Substitutions in a nanobody against a Rhodothermales PqqD family protein

Target, a PqqD family protein from Rhodothermales: MPTTLPPDTPLRRSDRAMHADVNGTAVMLDVEGGQYYGLNEVGTHIWGLLDAPATPAEIAADLPRHFAVEPAEAEAATWAFLADLLDRGMIEPA

Starting nanobody (VHH): QVQLQESGGGLVQAGGSLRLSCAASGSSLPNAPMGWYRQAPGKQREFVAISSKKYTASAGSVKGRFTISRDNAKNTVYLQMNSLEPEDTAVYYCNVYRGDAFYWGQGTQVTVSA

The predicted pose of the binder on its target:
Amino acid sequence: MPTTLPPDTPLRRSDRAMHADVNGTAVMLDVEGGQYYGLNEVGTHIWGLLDAPATPAEIAADLPRHFAVEPAEAEAATWAFLADLLDRGMIEPA
Amino acid sequence: QVQLQESGGGLVQAGGSLRLSCAASGSSLPNAPMGWYRQAPGKQREFVAISSKKYTASAGSVKGRFTISRDNAKNTVYLQMNSLEPEDTAVYYCNVYRGDAFYWGQGTQVTVSA
Repeated sequence: MPTTLPPDTPLRRSDRAMHADVNGTAVMLDVEGGQYYGLNEVGTHIWGLLDAPATPAEIAADLPRHFAVEPAEAEAATWAFLADLLDRGMIEPA
Repeated sequence: QVQLQESGGGLVQAGGSLRLSCAASGSSLPNAPMGWYRQAPGKQREFVAISSKKYTASAGSVKGRFTISRDNAKNTVYLQMNSLEPEDTAVYYCNVYRGDAFYWGQGTQVTVSA
């Protein structure tokens, strides 16, 4: 059964998450799968925002300030990316 | 490439319940993040709920009233909507994220009368 996150749950980088910068792209170890993968430009930006705990709403609100994206699309991209990072063990509830 | 079909919308009185379904075709999508969004007249589309492999989450405005679930064998995600209020009136869209792209359904209308 999946875990239900309360609304407005702050998220943080997992202490077990490992990453490096390769030519401006974050490259991450997939904790669940043991494989490295690269983040795209938006993903790299979101990862940077998680240097401190942040909620999905805060992250989604930041994206239109840096990218040409409508707010509703920023929100959808934020949730999908954060859900993927949560599943991979790269971030966790704070 | 991926096609989504929402169903289950309709007219319901306040306090009632509906169950929305979103079936995906064109690819197997086990554990891909799938979500529900809604757009009321004159408003922007807003987040309602998301399901992934390990997590679910929902907007504060629907907490405790709406439950997202999925059946990976059928490539289907569900939204159980209880205690409906007139402010829940909207077109409900499902989506899935795969291959750096979002796929959106065409939407299903939910109308909640007082």

The site centred on the target helix spanning E75 to D87 and the nearby N-terminal loop, P2 to P7. The nanobody's CDR2 paired backbone to backbone with that loop and surrounded target D87, while framework and CDR3 side chains covered target A76, W79 and A80. Numbering is sequential along each chain, with no antibody scheme applied. All structures and outcomes here were computed, and nothing was measured in a lab.

1. S52T, in CDR2, was predicted to be strongly deleterious relative to the starting design. Threonine kept serine's hydrogen bond to target D87 and added packing against target A83, while binder Y55 reached target P93. These contacts did not explain the loss, though the extra methyl group may have fitted awkwardly.

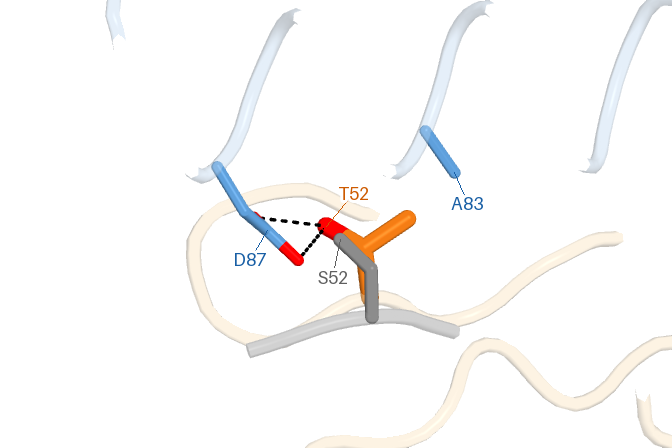
S52T beside target A83 and D87, with the old side chain in gray, the new one in orange and target residues in blue. Here and below, any dashes link polar atoms that lie close in one sampled model; the discussion ignores those that don't recur across predictions.

2. K53R, K54R and T56I in CDR2, with G99D in CDR3, were predicted to be beneficial, and all four were carried forward. R53 gained a hydrogen bond to the backbone of target D87. R54 gained one to the backbone of target L86 but lacked lysine's salt bridge to target E32. I56 kept the backbone pairing and replaced a hydrogen bond to target T4 with packing, while position 99 had no lasting contact before or after. Arginine offers several hydrogen bond donors to backbone carbonyls, which may have helped, but no single substitution could be credited.

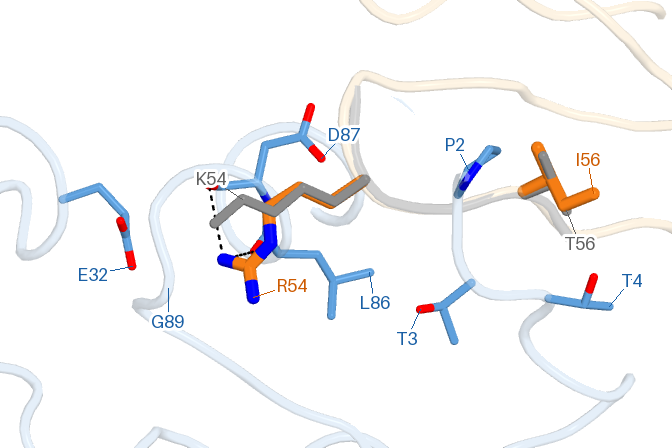
K54R and T56I among target P2, T3, T4, E32, L86 and D87.

3. For S52N, the prediction was strongly deleterious compared with the best design so far. Serine had hydrogen bonded to target D87, whereas the variant could not be placed reliably on the target. Asparagine can also donate hydrogen bonds, so its greater size may have been the problem.

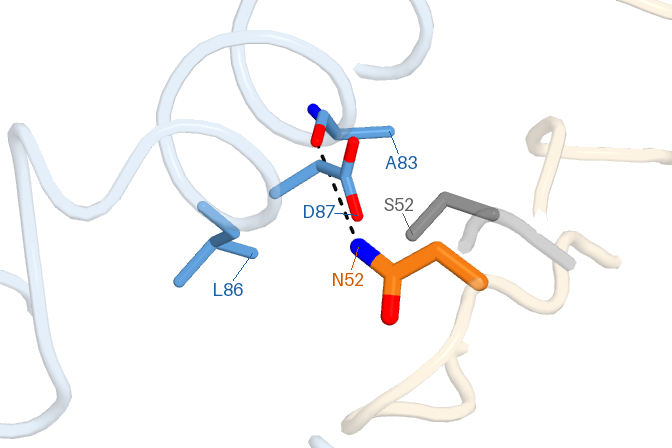
S52N near target A83, L86 and D87.

4. Y55N, in CDR2, came out as strongly deleterious in the prediction. Tyrosine's packing against target T3 and L86 gave way to a hydrogen bond with target D87, and binder R53 and R54 lost their bonds to the D87 backbone. A small polar group apparently could not stand in for the ring.

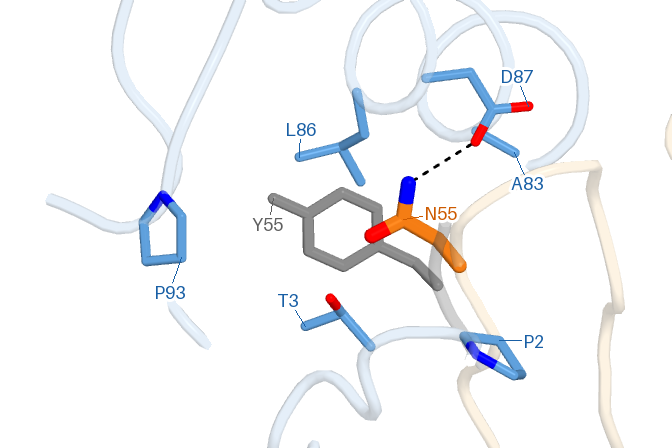
Y55N with target T3, A83, L86 and D87.

5. S52D was predicted to be highly deleterious. Serine had bonded to target D87, but with aspartate no dependable binding arrangement emerged. Aspartate is larger and would put one carboxylate beside another, so repulsion may have added to a poor fit.

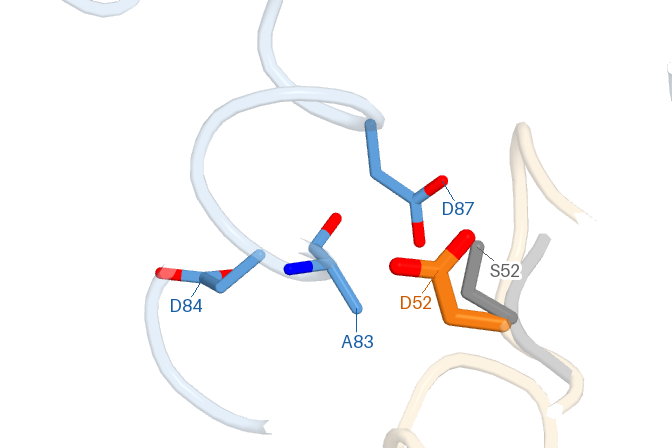
S52D superimposed on the earlier design's pose, beside target A83, D84 and D87.

6. Combining S52L with F102Y in CDR3 had a strongly deleterious predicted effect. The nanobody docked differently: L52 lay against target P6, L86 and P93, and position 102 moved from target A76, A77 and A80 to target P6, P7 and D8. Leucine cannot make serine's bond to target D87, making it a plausible cause, but the substitutions were not separated.

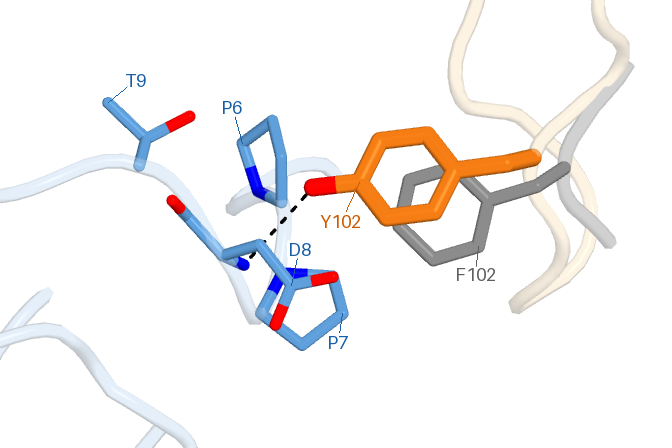
F102Y near target P6, P7, D8 and T9, with the old binder superimposed on the new pose.

7. R53V, in CDR2, was predicted to be deleterious. Valine still bonded to target D87 through its own backbone and packed against it, but arginine's bond to the D87 backbone was gone, as was the matching bond from binder R54. This suggested that a long hydrogen bond donor served better here than nonpolar packing.

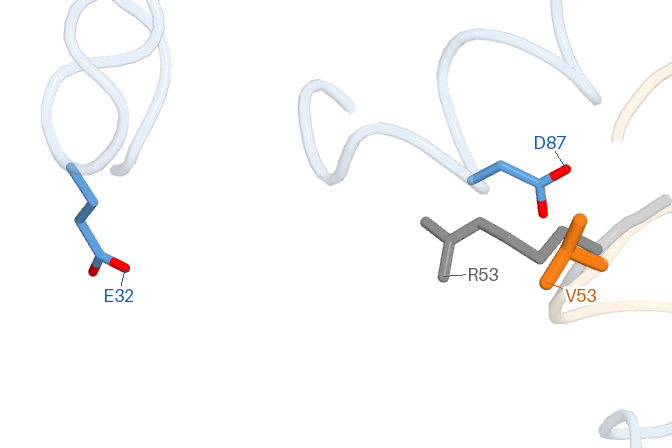
R53V beside target E32 and D87.

8. R54F, Y55S and A57V in CDR2, with D100T in CDR3, were together predicted to be severely deleterious. Binder R54 had bonded to target L86 and D87, Y55 had packed against target T3 and L86, A57 against target L5 and W79, and D100 had bonded to target N40. The variant's placement was too uncertain to read new contacts or divide the blame.

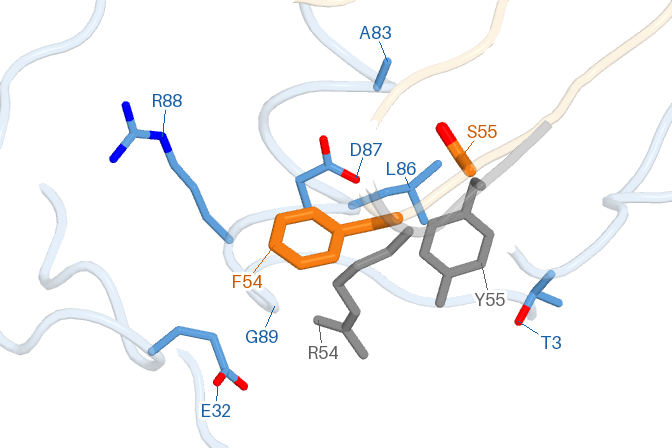
R54F and Y55S superimposed on the earlier design's pose, near target T3, E32, L86 and D87.

9. A57L with F102T gave a strongly deleterious prediction. Binder A57 had rested against target L5 and W79, and F102 had covered target A76, A77 and A80. Leucine may have crowded the first spot, or threonine left the alanines exposed, but there was no trustworthy complex in which to check either idea.

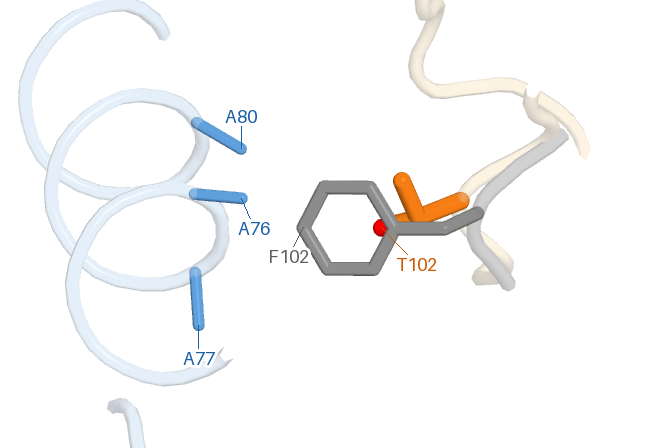
F102T superimposed on the earlier design's pose, over target A76, A77 and A80.

10. Y55Q was predicted to be strongly deleterious. Without the ring that had lain against target T3 and L86, the nanobody had no well-defined position. A longer amide than asparagine seemed no remedy for the missing aromatic surface.

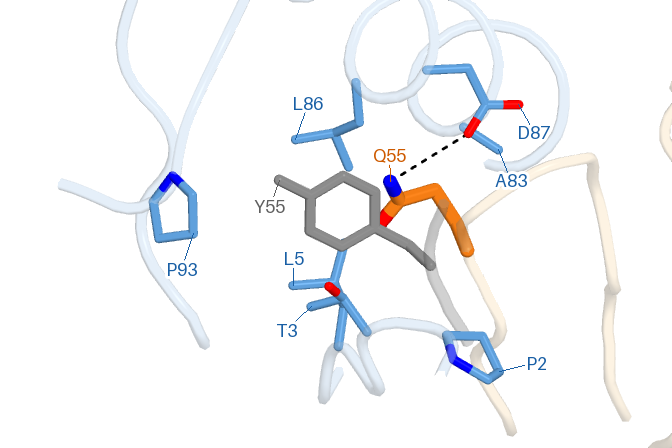
Y55Q among target T3, L5, L86 and D87.

11. The variant with I50V, Y55L and S58T in CDR2 and D100N in CDR3 was predicted to be highly deleterious. V50 stayed on target W79, and T58 lost serine's glancing contact with target P7. L55 packed against target L5, W79 and A83 instead of T3 and L86, while N100 engaged target G38 as well as N40. Binder F47 also lost its bond to target E75. Hydrophobicity alone may not have been enough at position 55, though leucine was not tested by itself.

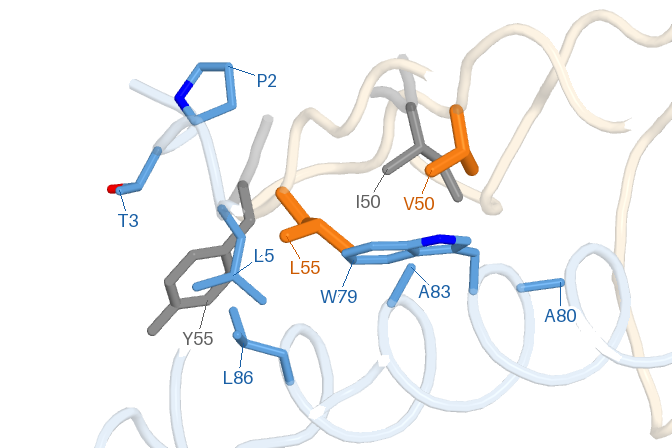
Y55L and I50V with target T3, L5, W79, A83 and L86.

12. D100Q had a beneficial predicted effect and joined the best design so far. Aspartate had only hydrogen bonded to target N40, whereas glutamine packed against target Y37, L39 and N40 and bonded to the backbone of target G38 and N40. Binder P33 and Y97 also reached target D84. Glutamine is longer and, unlike aspartate, can donate hydrogen bonds to backbone carbonyls, which probably suited this stretch.

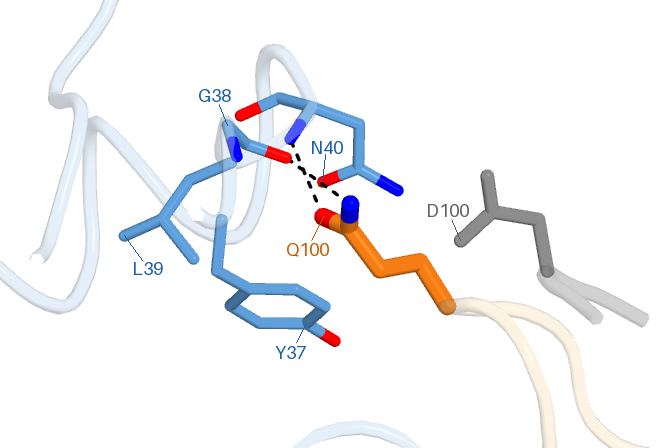
D100Q alongside target Y37, G38, L39 and N40.

13. R54L paired with Y55Q was predicted to be severely deleterious. The nanobody shifted, and neither position held a stable contact, where R54 had engaged target T3, L86 and D87 and Y55 had packed against target T3, L5 and L86. Since Y55Q had already fared badly alone, this said little about R54L.

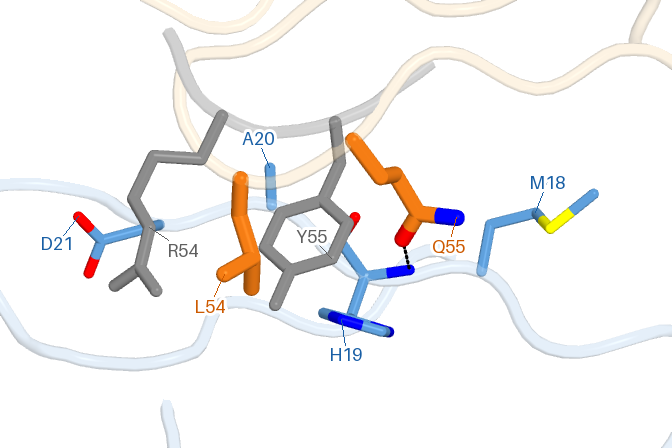
R54L and Y55Q near target M18, H19, A20 and D21, with the old binder superimposed on the new pose.

14. N31D in CDR1 and F102L in CDR3 were jointly predicted to be beneficial, and both were kept. Position 31 only grazed target D87 before and after. L102 covered target A76 and A80, where phenylalanine had most recently covered A76 and A77. Leucine may have fitted this alanine-rich helix face better, but the modest contact changes did not show which substitution mattered.

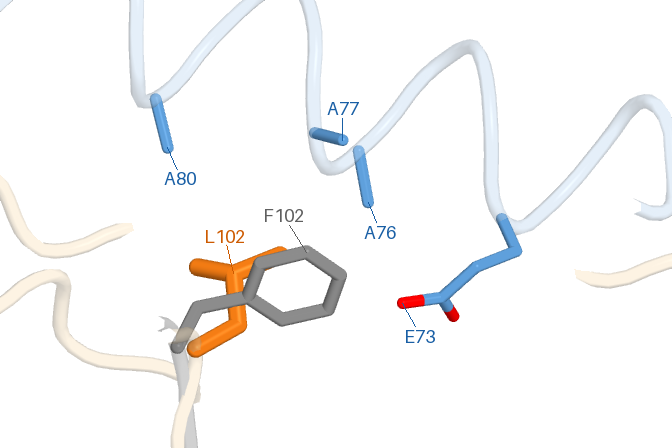
F102L over target E73, A76, A77 and A80.

15. Y55F was neutral in the prediction, so tyrosine stayed. Phenylalanine packed against the same target residues, T3, L5 and L86. Taken with the losses for asparagine and glutamine, this implied that the ring mattered and its hydroxyl was dispensable.

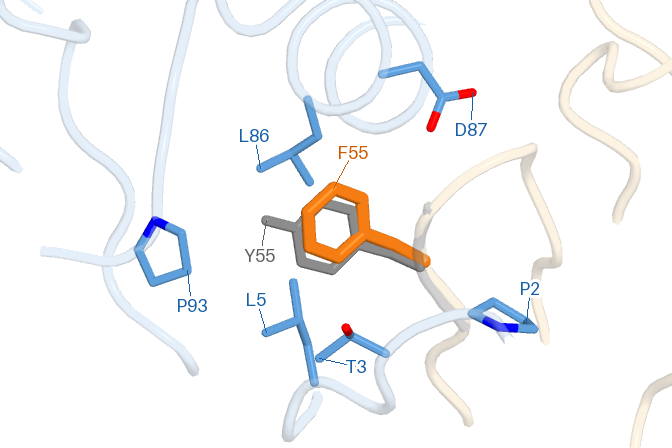
Y55F among target T3, L5, L86 and P93.

16. With R53W, the predicted effect was strongly deleterious. Arginine had hydrogen bonded to target D87, and the tryptophan variant yielded no convincing complex. Like valine, tryptophan lacks arginine's charge and flexible reach, and its rigid bulk may explain the larger penalty.

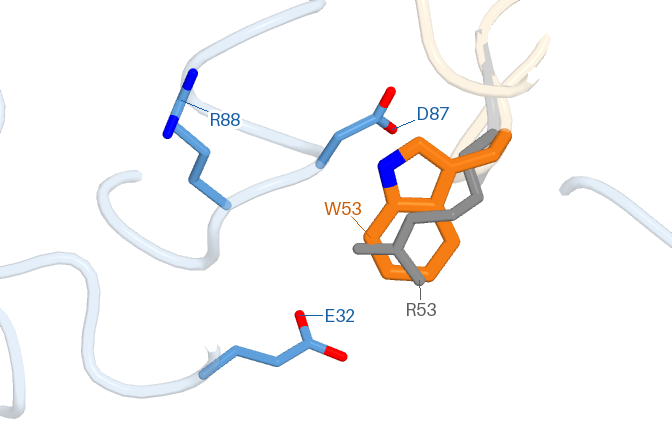
R53W superimposed on the earlier design's pose, beside target E32, D87 and R88.

17. A59S, in CDR2, was predicted to be neutral and was not adopted. Alanine had only brushed target P7, and serine made no persistent contact, consistent with a rim position that contributed little.

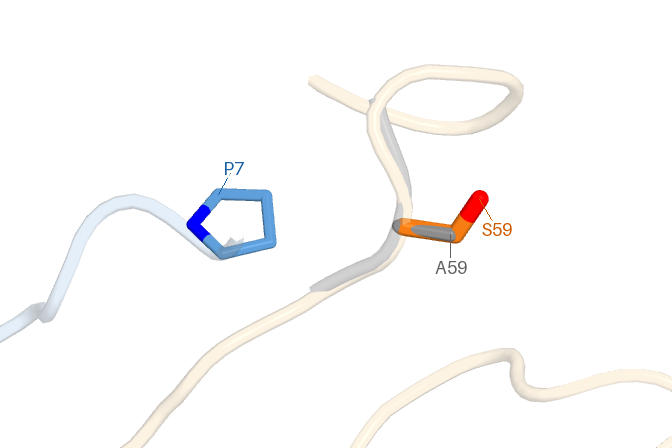
A59S near target P7.

The best design overall came from variant 14. It carried N31D, K53R, K54R, T56I, G99D, D100Q and F102L, and its confidently modelled interface was predicted to be far better than the starting one.

Final nanobody: QVQLQESGGGLVQAGGSLRLSCAASGSSLPDAPMGWYRQAPGKQREFVAISSRRYIASAGSVKGRFTISRDNAKNTVYLQMNSLEPEDTAVYYCNVYRDQALYWGQGTQVTVSA

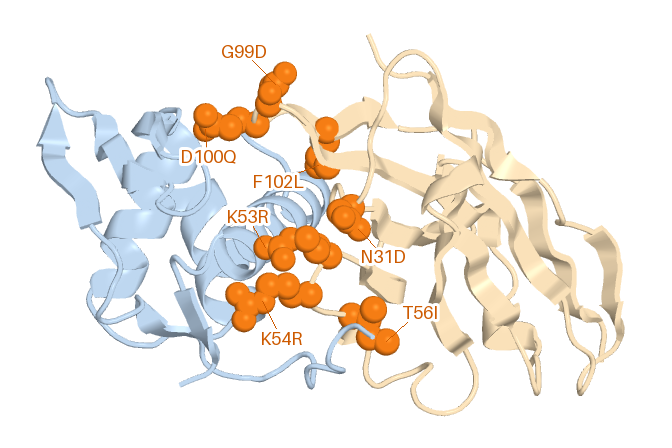
The whole final complex, with the target in pale blue, the binder in pale orange and side chains that differ from the start as orange spheres.

Against this target, the predictions favored a binder anchored through CDR2. That meant a small serine at 52 bonding to target D87, an aromatic ring at 55 against target T3, L5 and L86, and backbone pairing from 54 and 56 to the target's N-terminal loop. Arginines at 53 and 54 reached the target backbone at D87 and L86, although only 53 was tested alone.

Elsewhere, they favored glutamine at binder position 100 along target Y37 to N40, and nonpolar cover for the helix: binder F47, I50 and A57 on target W79, and binder Y37, Y97, L102 and W104 over target A76 and A80. Most of that cover was seen in the models without being tested individually. The predictions argued against enlarging binder S52, replacing the ring at 55 with a polar amide, or putting valine or tryptophan at 53.